Designing a minibinder for a TFIIS central domain-containing protein

The surface our binder covers is mostly helical, with a patch of hydrophobic side chains set among charged and polar ones. It belongs to a TFIIS central domain-containing protein from unclassified Candidatus Nanohaloarchaea, and our sequence may be just one domain of that protein.

Here is the target: MEDDELEKLREEKRKEIEENQESQEEQQKEMEKQVWGKAKQYMTSDAKDRLSNIKAADKRKALRVAQQIARMGETGRISKIDSSQMKNILRSIENEKQESQSDIKFRR

And here is the starting minibinder, 74 residues long: SISPEIRKLIEEEMEEDLPYYEELGLSDEQIIKGVPGVVENLRRKGYKVPDDPEALRDIAEKVLEKRKAEKAAQ

Modelled complex:
């Protein structure tokens, strides 16, 4: 009856949403793997342990740190980050994310 | 439960991480969520850490309470 067709439509919609979410999750995980792998090339063993612990506590912030380390290493600004230098990077990320210049143009 | 040796290792690792967590502005609950990462690192190094979430949380809470008491005394 009509209820069967409505239920089928709801199921198709739910399935489509789930498939889209799975695709986005896969892309995110692949990007994270690449970022982690690059960052580790420029880190001492102790620094990696610190970042791994931070990742368990706050994955998003840990990923930002890893991205910064990877960028610094690939641009030749650093060769190896120890745990002391990682603290400076953490501080820099928290301070520089307060970009007062970010209110440039919103609606125009 | 968790042996005194393993407990000490977890406490030392957390204490080493606290300045970094503070730079990132993490809450106590976020820091407690990080303890499984410490455990995984210890297990990778060959330590036998039991799967005891209540004991792990107790260790983490006591480290955090000690830190708060130290800051209040400053």
């Amino acid at each position: 009856m009509e209820d069967d067709e409505l239920e089928k439509l709801r199921e198709e919609k739910r399935k489509e949403i789930e498939e889209n979410q799975e695709s986005q999750e896969e892309q995110q995980k692949e990007m994270e793997k690449q970022v982690w792998g690059k960052a580790k090339q420029y880190m001492t063993s102790d620094a990696k342990d610190r970042l791994s612990n931070i990742k368990a506590a706050d994955k998003r912030k840990a990923l930002r740190v890893a991205q910064q380390i990877a960028r610094m290493g690939e641009t030749g600004r650093i060769s190896k980050i120890d745990s002391s230098q990682m603290k400076n990077i953490l501080r820099s990320i928290e301070n520089e994310k307060q970009e007062s210049q970010s209110d440039i143009k919103f609606r125009r | 439960s968790i042996s005194p040796e393993i407990r000490k290792l977890i406490e030392e690792e957390m204490e080493e991480d606290l300045p970094y967590y503070e730079e990132l502005g993490l809450s106590d609950e976020q820091i407690i969520k990080g303890v499984p990462g410490v455990v995984e690192n210890l297990r990778r190094k060959g330590y036998k850490v039991p799967d005891d979430p209540e004991a792990l949380r107790d260790i983490a809470e006591k480290v955090l309470e000690k830190r708060k008491a130290e800051k209040a005394a400053q």

Two binder helices form the interface. On the first, E13, E16 and D17 pair with the target's R50, while Y20, Y21, E23 and L24 lie across the target's I54, K87 and L90. The second runs past the target's D49, N53 and D58.

All the structures and outcomes we discuss are model predictions, and experiments might tell a different story. Each mutant carries one replacement and is compared with the best design so far, which we call the parent.

1. We begin with Q30H, on the binder's second helix, where glutamine hydrogen-bonds to D58 in a target loop. Computed binding hardly changes. The histidine rests against the target's A57 and D58, so new packing may make up for the lost hydrogen bond. The parent keeps its glutamine.

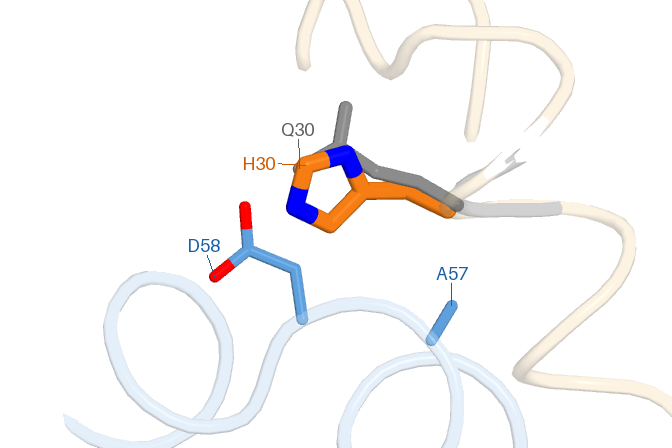
Q30H is shown with the old side chain in gray, the new one in orange, and the target's A57 and D58 in blue. Only one of the repeated predictions is pictured each time, with dashes for its possible hydrogen bonds; the text counts only contacts that most of the models share.

2. P19F replaces a first-helix proline that leans on the target's K87. The mutant scores about level with the parent and is set aside. Phenylalanine leans on the same lysine, suggesting that the larger ring finds little more to hold. Elsewhere, binder N41 gains contact with target D49, while binder V38 loses target N53.

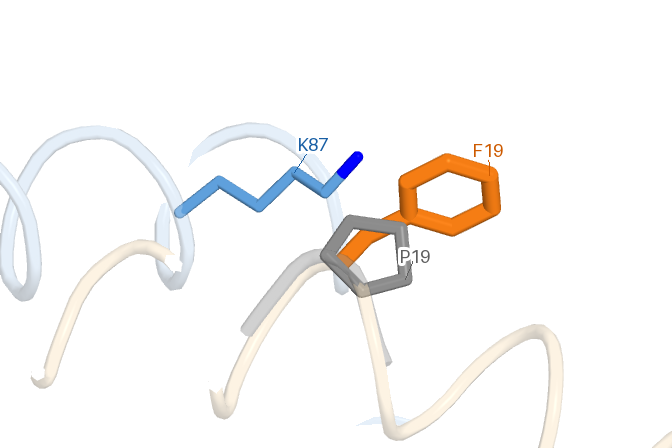
P19F appears beside the target's K87.

3. N41S shortens a second-helix side chain that hydrogen-bonds to the target's N53. Computed binding stays about the same, and we keep asparagine. Serine only grazes N53, and the binder's V38 loses its contact there too, so this hydrogen bond appears dispensable.

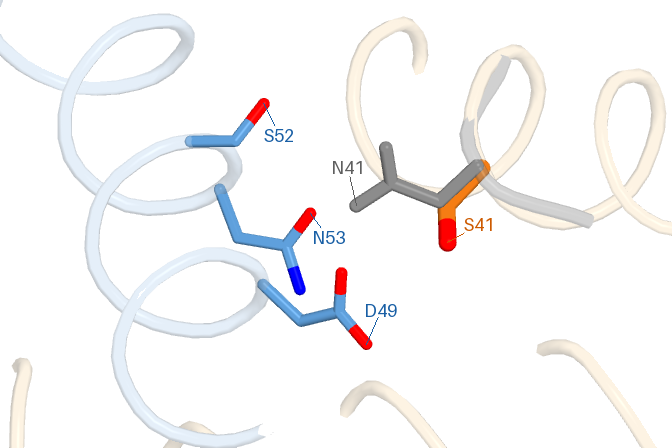
N41S is drawn with the target's D49, S52 and N53.

4. Now consider G37V, at a second-helix glycine that just brushes the target's N53 and A56. Computed binding goes down sharply, and the mutant has no reliable bound arrangement. The likely reason is crowding: glycine lets the helix come close, leaving little room for a branched side chain.

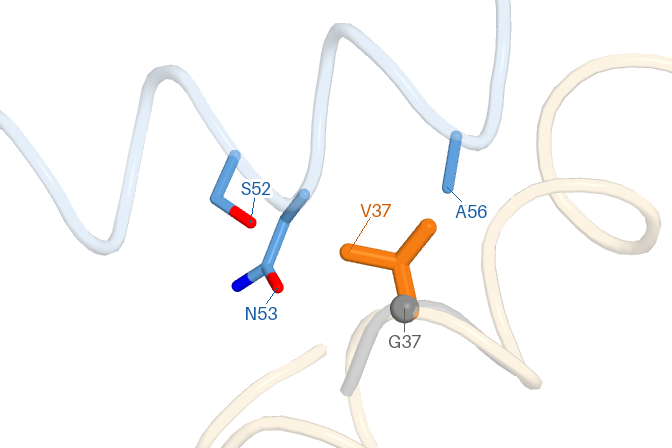
G37V is laid onto the parent's pose, with the target's S52, N53 and A56.

5. One helical turn earlier, G34R replaces a glycine in light contact with the target's N53, A56 and A57. This mutant is expected to be a far weaker binder. It cannot be placed on the target with confidence, plausibly because arginine is too bulky for the gap between the helices.

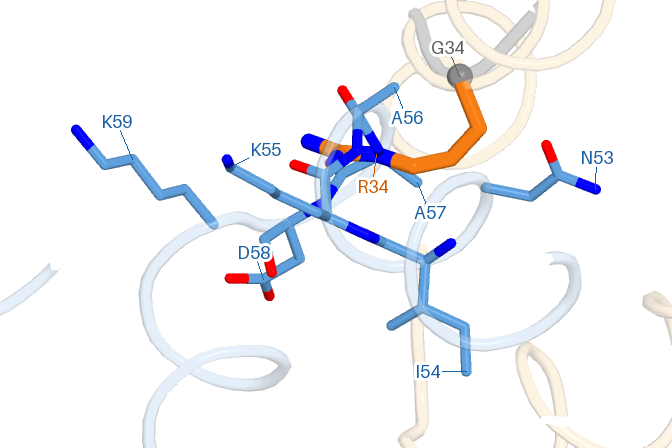
G34R is overlaid on the parent's pose, alongside target residues N53 through K59.

6. Back on the first helix, Y21R changes a tyrosine that sits against the target's I54. The mutant scores below the parent. Its position on the target is uncertain, but we can infer that a flexible, charged side chain covers this isoleucine less well than an aromatic ring does.

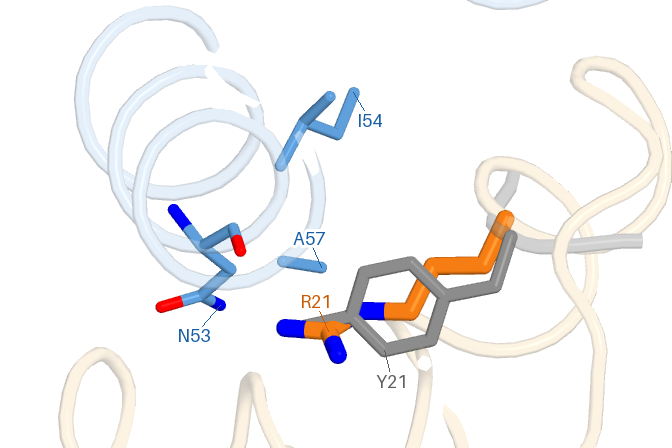
Y21R is shown with the target's N53, I54 and A57.

7. G34N puts a modest polar side chain in place of the glycine that skims the target's N53, A56 and A57. Computed binding goes far down, and no dependable complex emerges. With asparagine and arginine both faring so poorly, lack of space is a likelier explanation than charge.

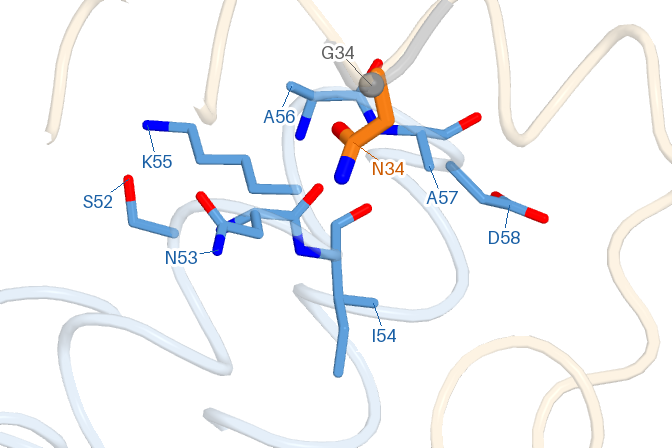
G34N is laid onto the parent's pose, beside target residues S52 through D58.

8. E23D shortens a first-helix glutamate that touches the target's K87 and forms a salt bridge with its R91. We get what is expected to be a weaker binder, with no trustworthy placement to inspect. The charge is unchanged, but aspartate is a poorer helix former and may unsettle this part of the binder.

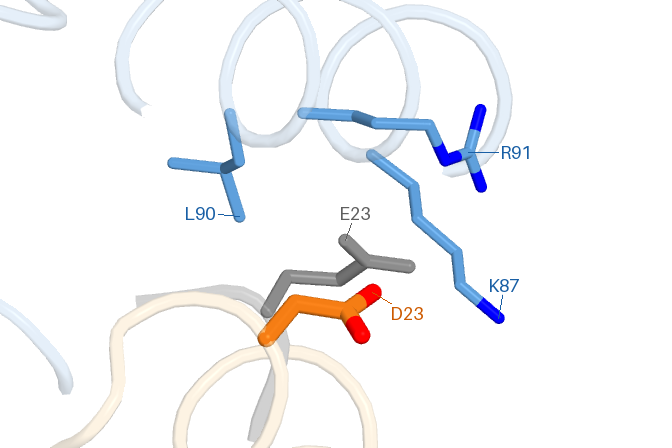
E23D is superimposed on the parent's pose, with the target's K87, L90 and R91.

9. K33L replaces a second-helix lysine that only just reaches the target's A56 and A57. Computed binding goes down, and the bound arrangement becomes uncertain. Such faint contacts do not explain the loss, though the position may prefer a long, charged side chain.

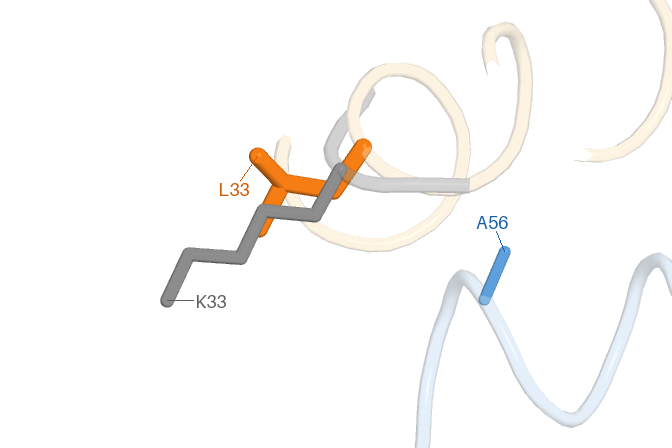
K33L appears next to the target's A56.

10. E16I changes a first-helix glutamate that both lies against the target's R50 and forms a salt bridge with it. Computed binding goes up, and this mutant becomes the parent. Isoleucine keeps the packing without the charge. Since the binder's E13 and D17 already pair with R50, position 16 is perhaps more useful covering the arginine's hydrocarbon stem.

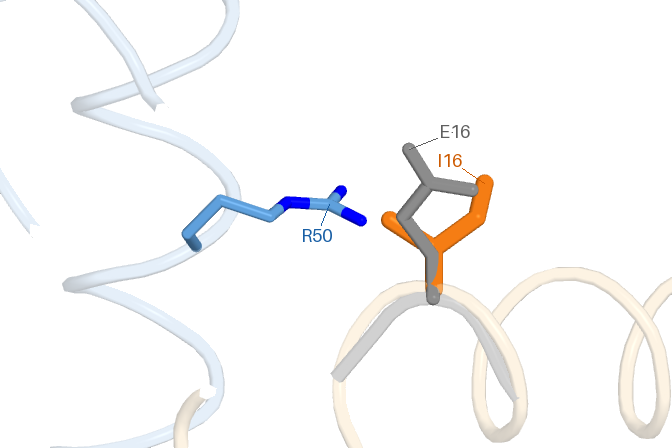
E16I is drawn with the target's R50.

11. E23A trims a glutamate that, in our new parent, contacts the target's K87, L90 and R91, with a salt bridge to the last. Computed binding is essentially unchanged, so glutamate stays. Alanine touches only L90, and binder Y20 gains a hydrogen bond to target S83. The salt bridge looks optional, at least when the replacement suits a helix.

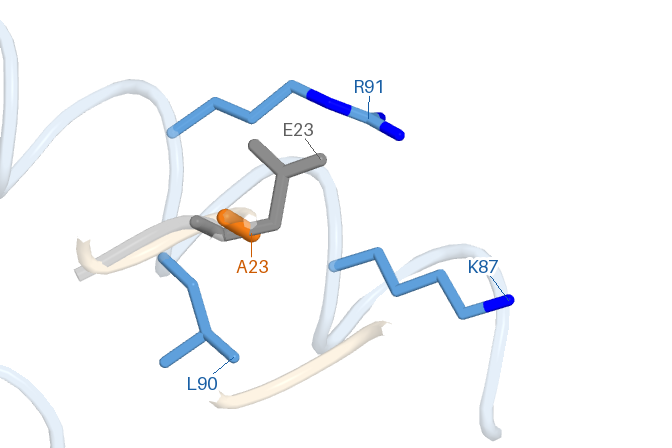
E23A is shown among the target's K87, L90 and R91.

12. K45R exchanges one positive side chain for another on the second helix, where the parent's lysine has only glancing contact with the target's D49. The two designs score about alike, and we retain lysine. Arginine finds no lasting partner on the target, so there is probably little gained or lost.

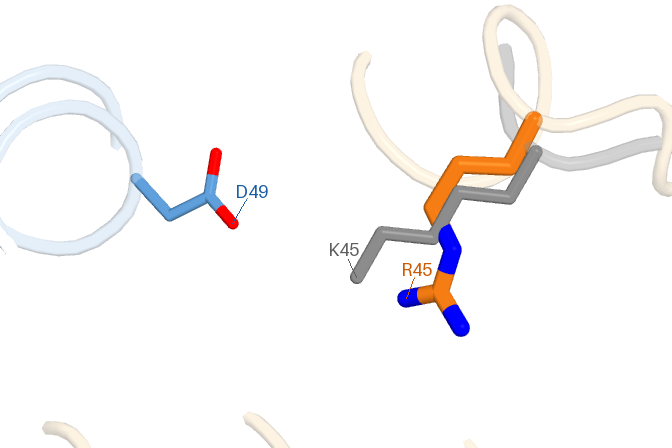
K45R appears with the target's D49.

13. N41E places an acid where the binder's asparagine hydrogen-bonds to the target's N53. This mutant scores far below the parent and has no convincing bound position. Because serine was tolerated, losing the hydrogen bond is unlikely to be the whole cause. Glutamate may be repelled by the target's nearby D49, or may simply be too long.

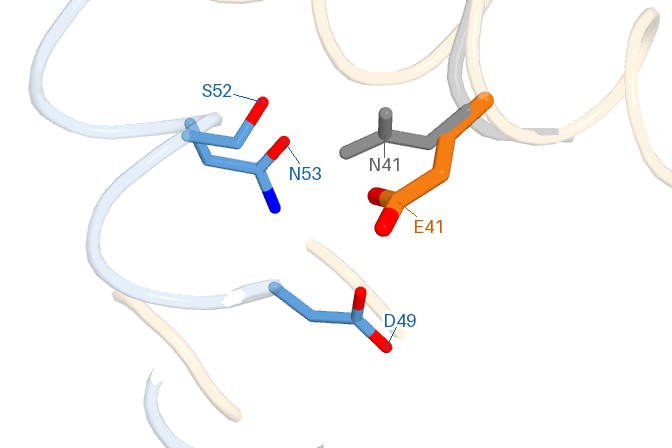
N41E is laid onto the parent's pose, with the target's D49, S52 and N53.

14. K33R alters the lysine that now grazes only the target's A56. Computed binding holds steady, and the parent stands. Arginine adds a hydrogen bond to the backbone of the target's A57, with no evident benefit. Set beside leucine, it suggests that a long, positive side chain matters more here than any particular contact.

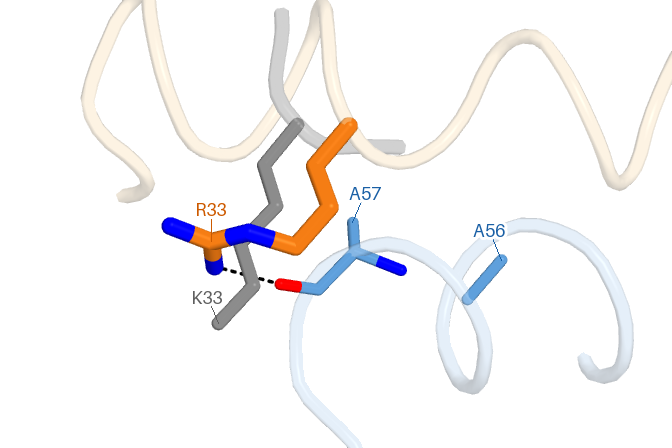
K33R is drawn beside the target's A56 and A57.

15. I16V takes one carbon from the isoleucine lying against the target's R50. The mutant is expected to bind about as well as the parent and is not carried forward. Valine still rests on R50, so a smaller hydrophobic side chain seems sufficient.

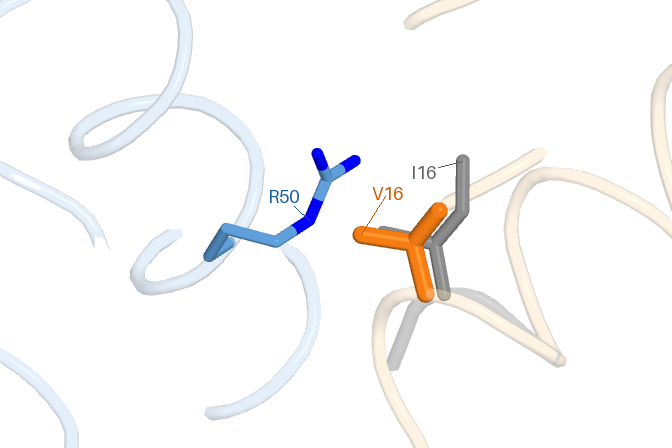
I16V is shown with the target's R50.

16. E23P replaces the glutamate that touches the target's K87 and L90 and pairs with its R91. Here computed binding goes down. Proline contacts L90 and R91 without the salt bridge, while the binder's N41 gains packing, and its R44 a salt bridge, with target D49. Alanine gave up the R91 bridge at no clear cost, so the likelier trouble is proline's disturbance of the helix.

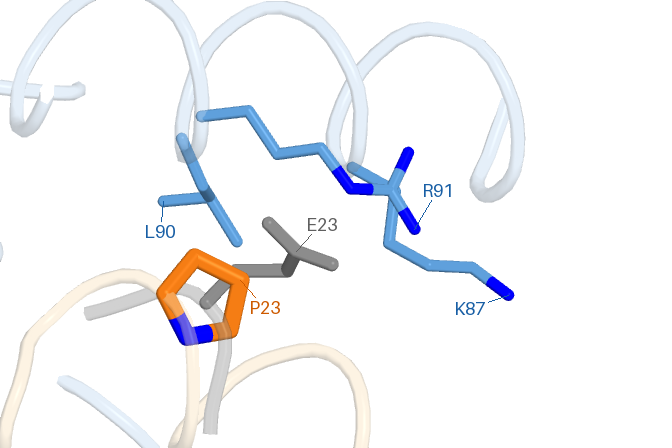
E23P appears with the target's K87, L90 and R91.

17. Y20E changes a first-helix tyrosine that lies against the target's R50, S83, K87 and L90 and hydrogen-bonds to the S83 backbone. The mutant scores roughly even with the parent, which we keep. Glutamate touches only L90, and binder E23 loses its salt bridge to target R91. Meanwhile, target D49 gains packing from binder N41 and a salt bridge from binder R44. That may compensate, or the tyrosine may contribute less than its contacts suggest.

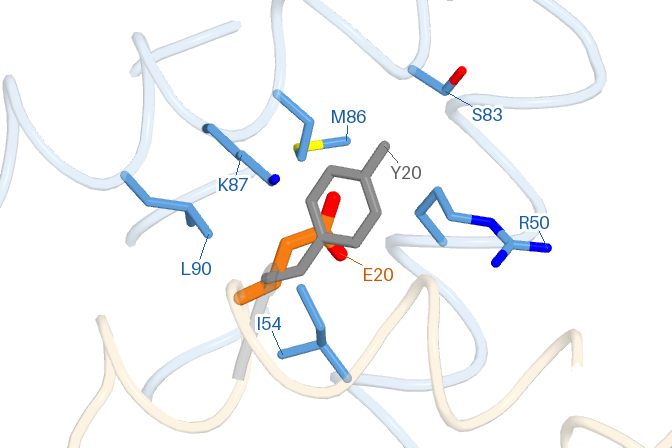
Y20E is drawn with the target's R50, I54, S83, M86, K87 and L90.

18. I16M puts a flexible, unbranched side chain where isoleucine meets the target's R50. There is no appreciable change in computed binding, so isoleucine remains. Methionine covers R50 as well, which suggests that hydrophobic character counts for more here than exact shape.

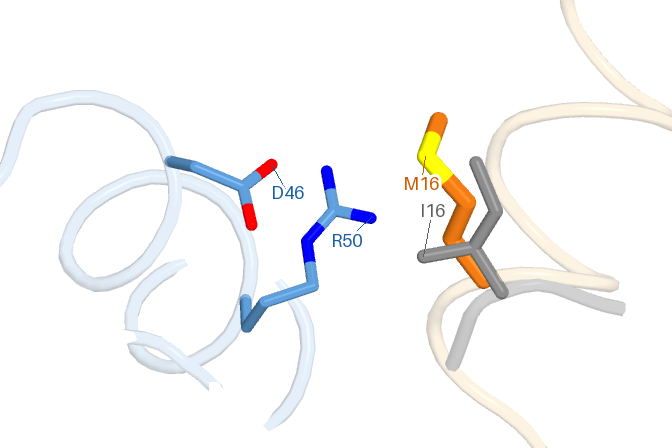
I16M is shown near the target's D46 and R50.

19. Y20L replaces the tyrosine that contacts the target's R50, S83, K87 and L90, including the hydrogen bond to the S83 backbone. Computed binding goes up by a large margin, making this the new parent. Leucine gives up S83 and nestles against the target's R50, M86, K87 and L90, while binder N41 gains contact with target D49. A compact nonpolar side chain probably fits this hydrophobic patch better than either a bulky tyrosine or a charged glutamate.

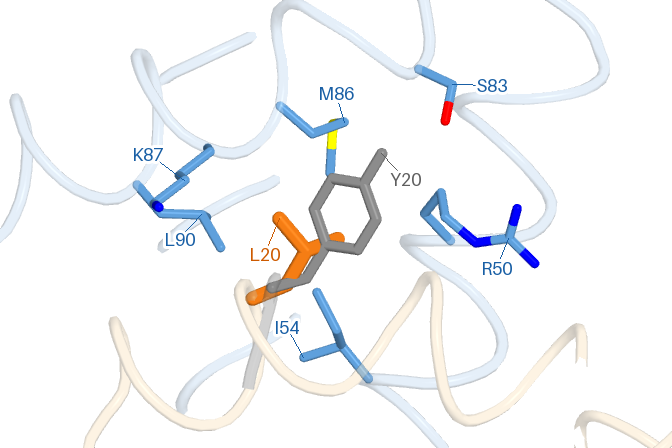
Y20L appears among the target's R50, I54, S83, M86, K87 and L90.

Our best design is therefore E16I/Y20L. It is expected to be a far stronger binder than the starting design, and its interface is predicted with confidence.

Here is its sequence: SISPEIRKLIEEEMEIDLPLYEELGLSDEQIIKGVPGVVENLRRKGYKVPDDPEALRDIAEKVLEKRKAEKAAQ

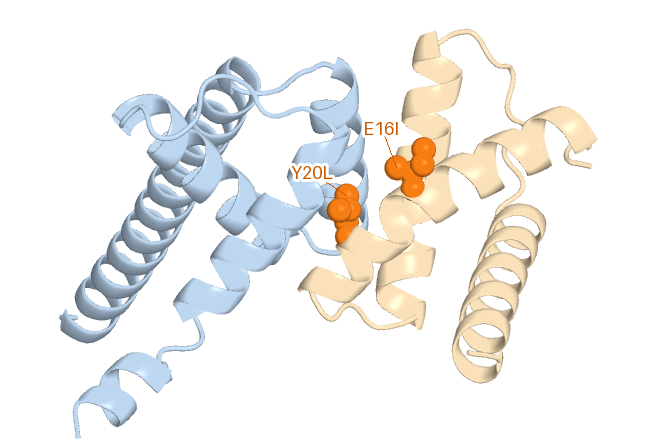
The whole final complex is shown with the target in pale blue, the binder in pale orange, and the E16I/Y20L side chains as orange spheres.

So what does this target want? On the binder's first helix, the predictions favor hydrophobic packing with charged partners alongside. Leucine at position 20 brings the largest gain, against the target's M86 and L90, while binder Y21 and L24 cover the target's I54. At position 16, isoleucine, valine and methionine serve about equally against the target's R50, leaving its charge to binder E13 and D17, although those acids were never varied. Position 23 seems to need a good helix former, such as glutamate or alanine, more than a salt bridge.

On the second helix, the predictions favor a close approach, with glycine at positions 34 and 37 opposite the target's N53 and A56. They also favor a small, neutral polar residue at 41 and lysine or arginine at 33. The things to avoid in the binder are added bulk at those glycines, glutamate at 41, leucine at 33, arginine at 21, and aspartate or proline at 23.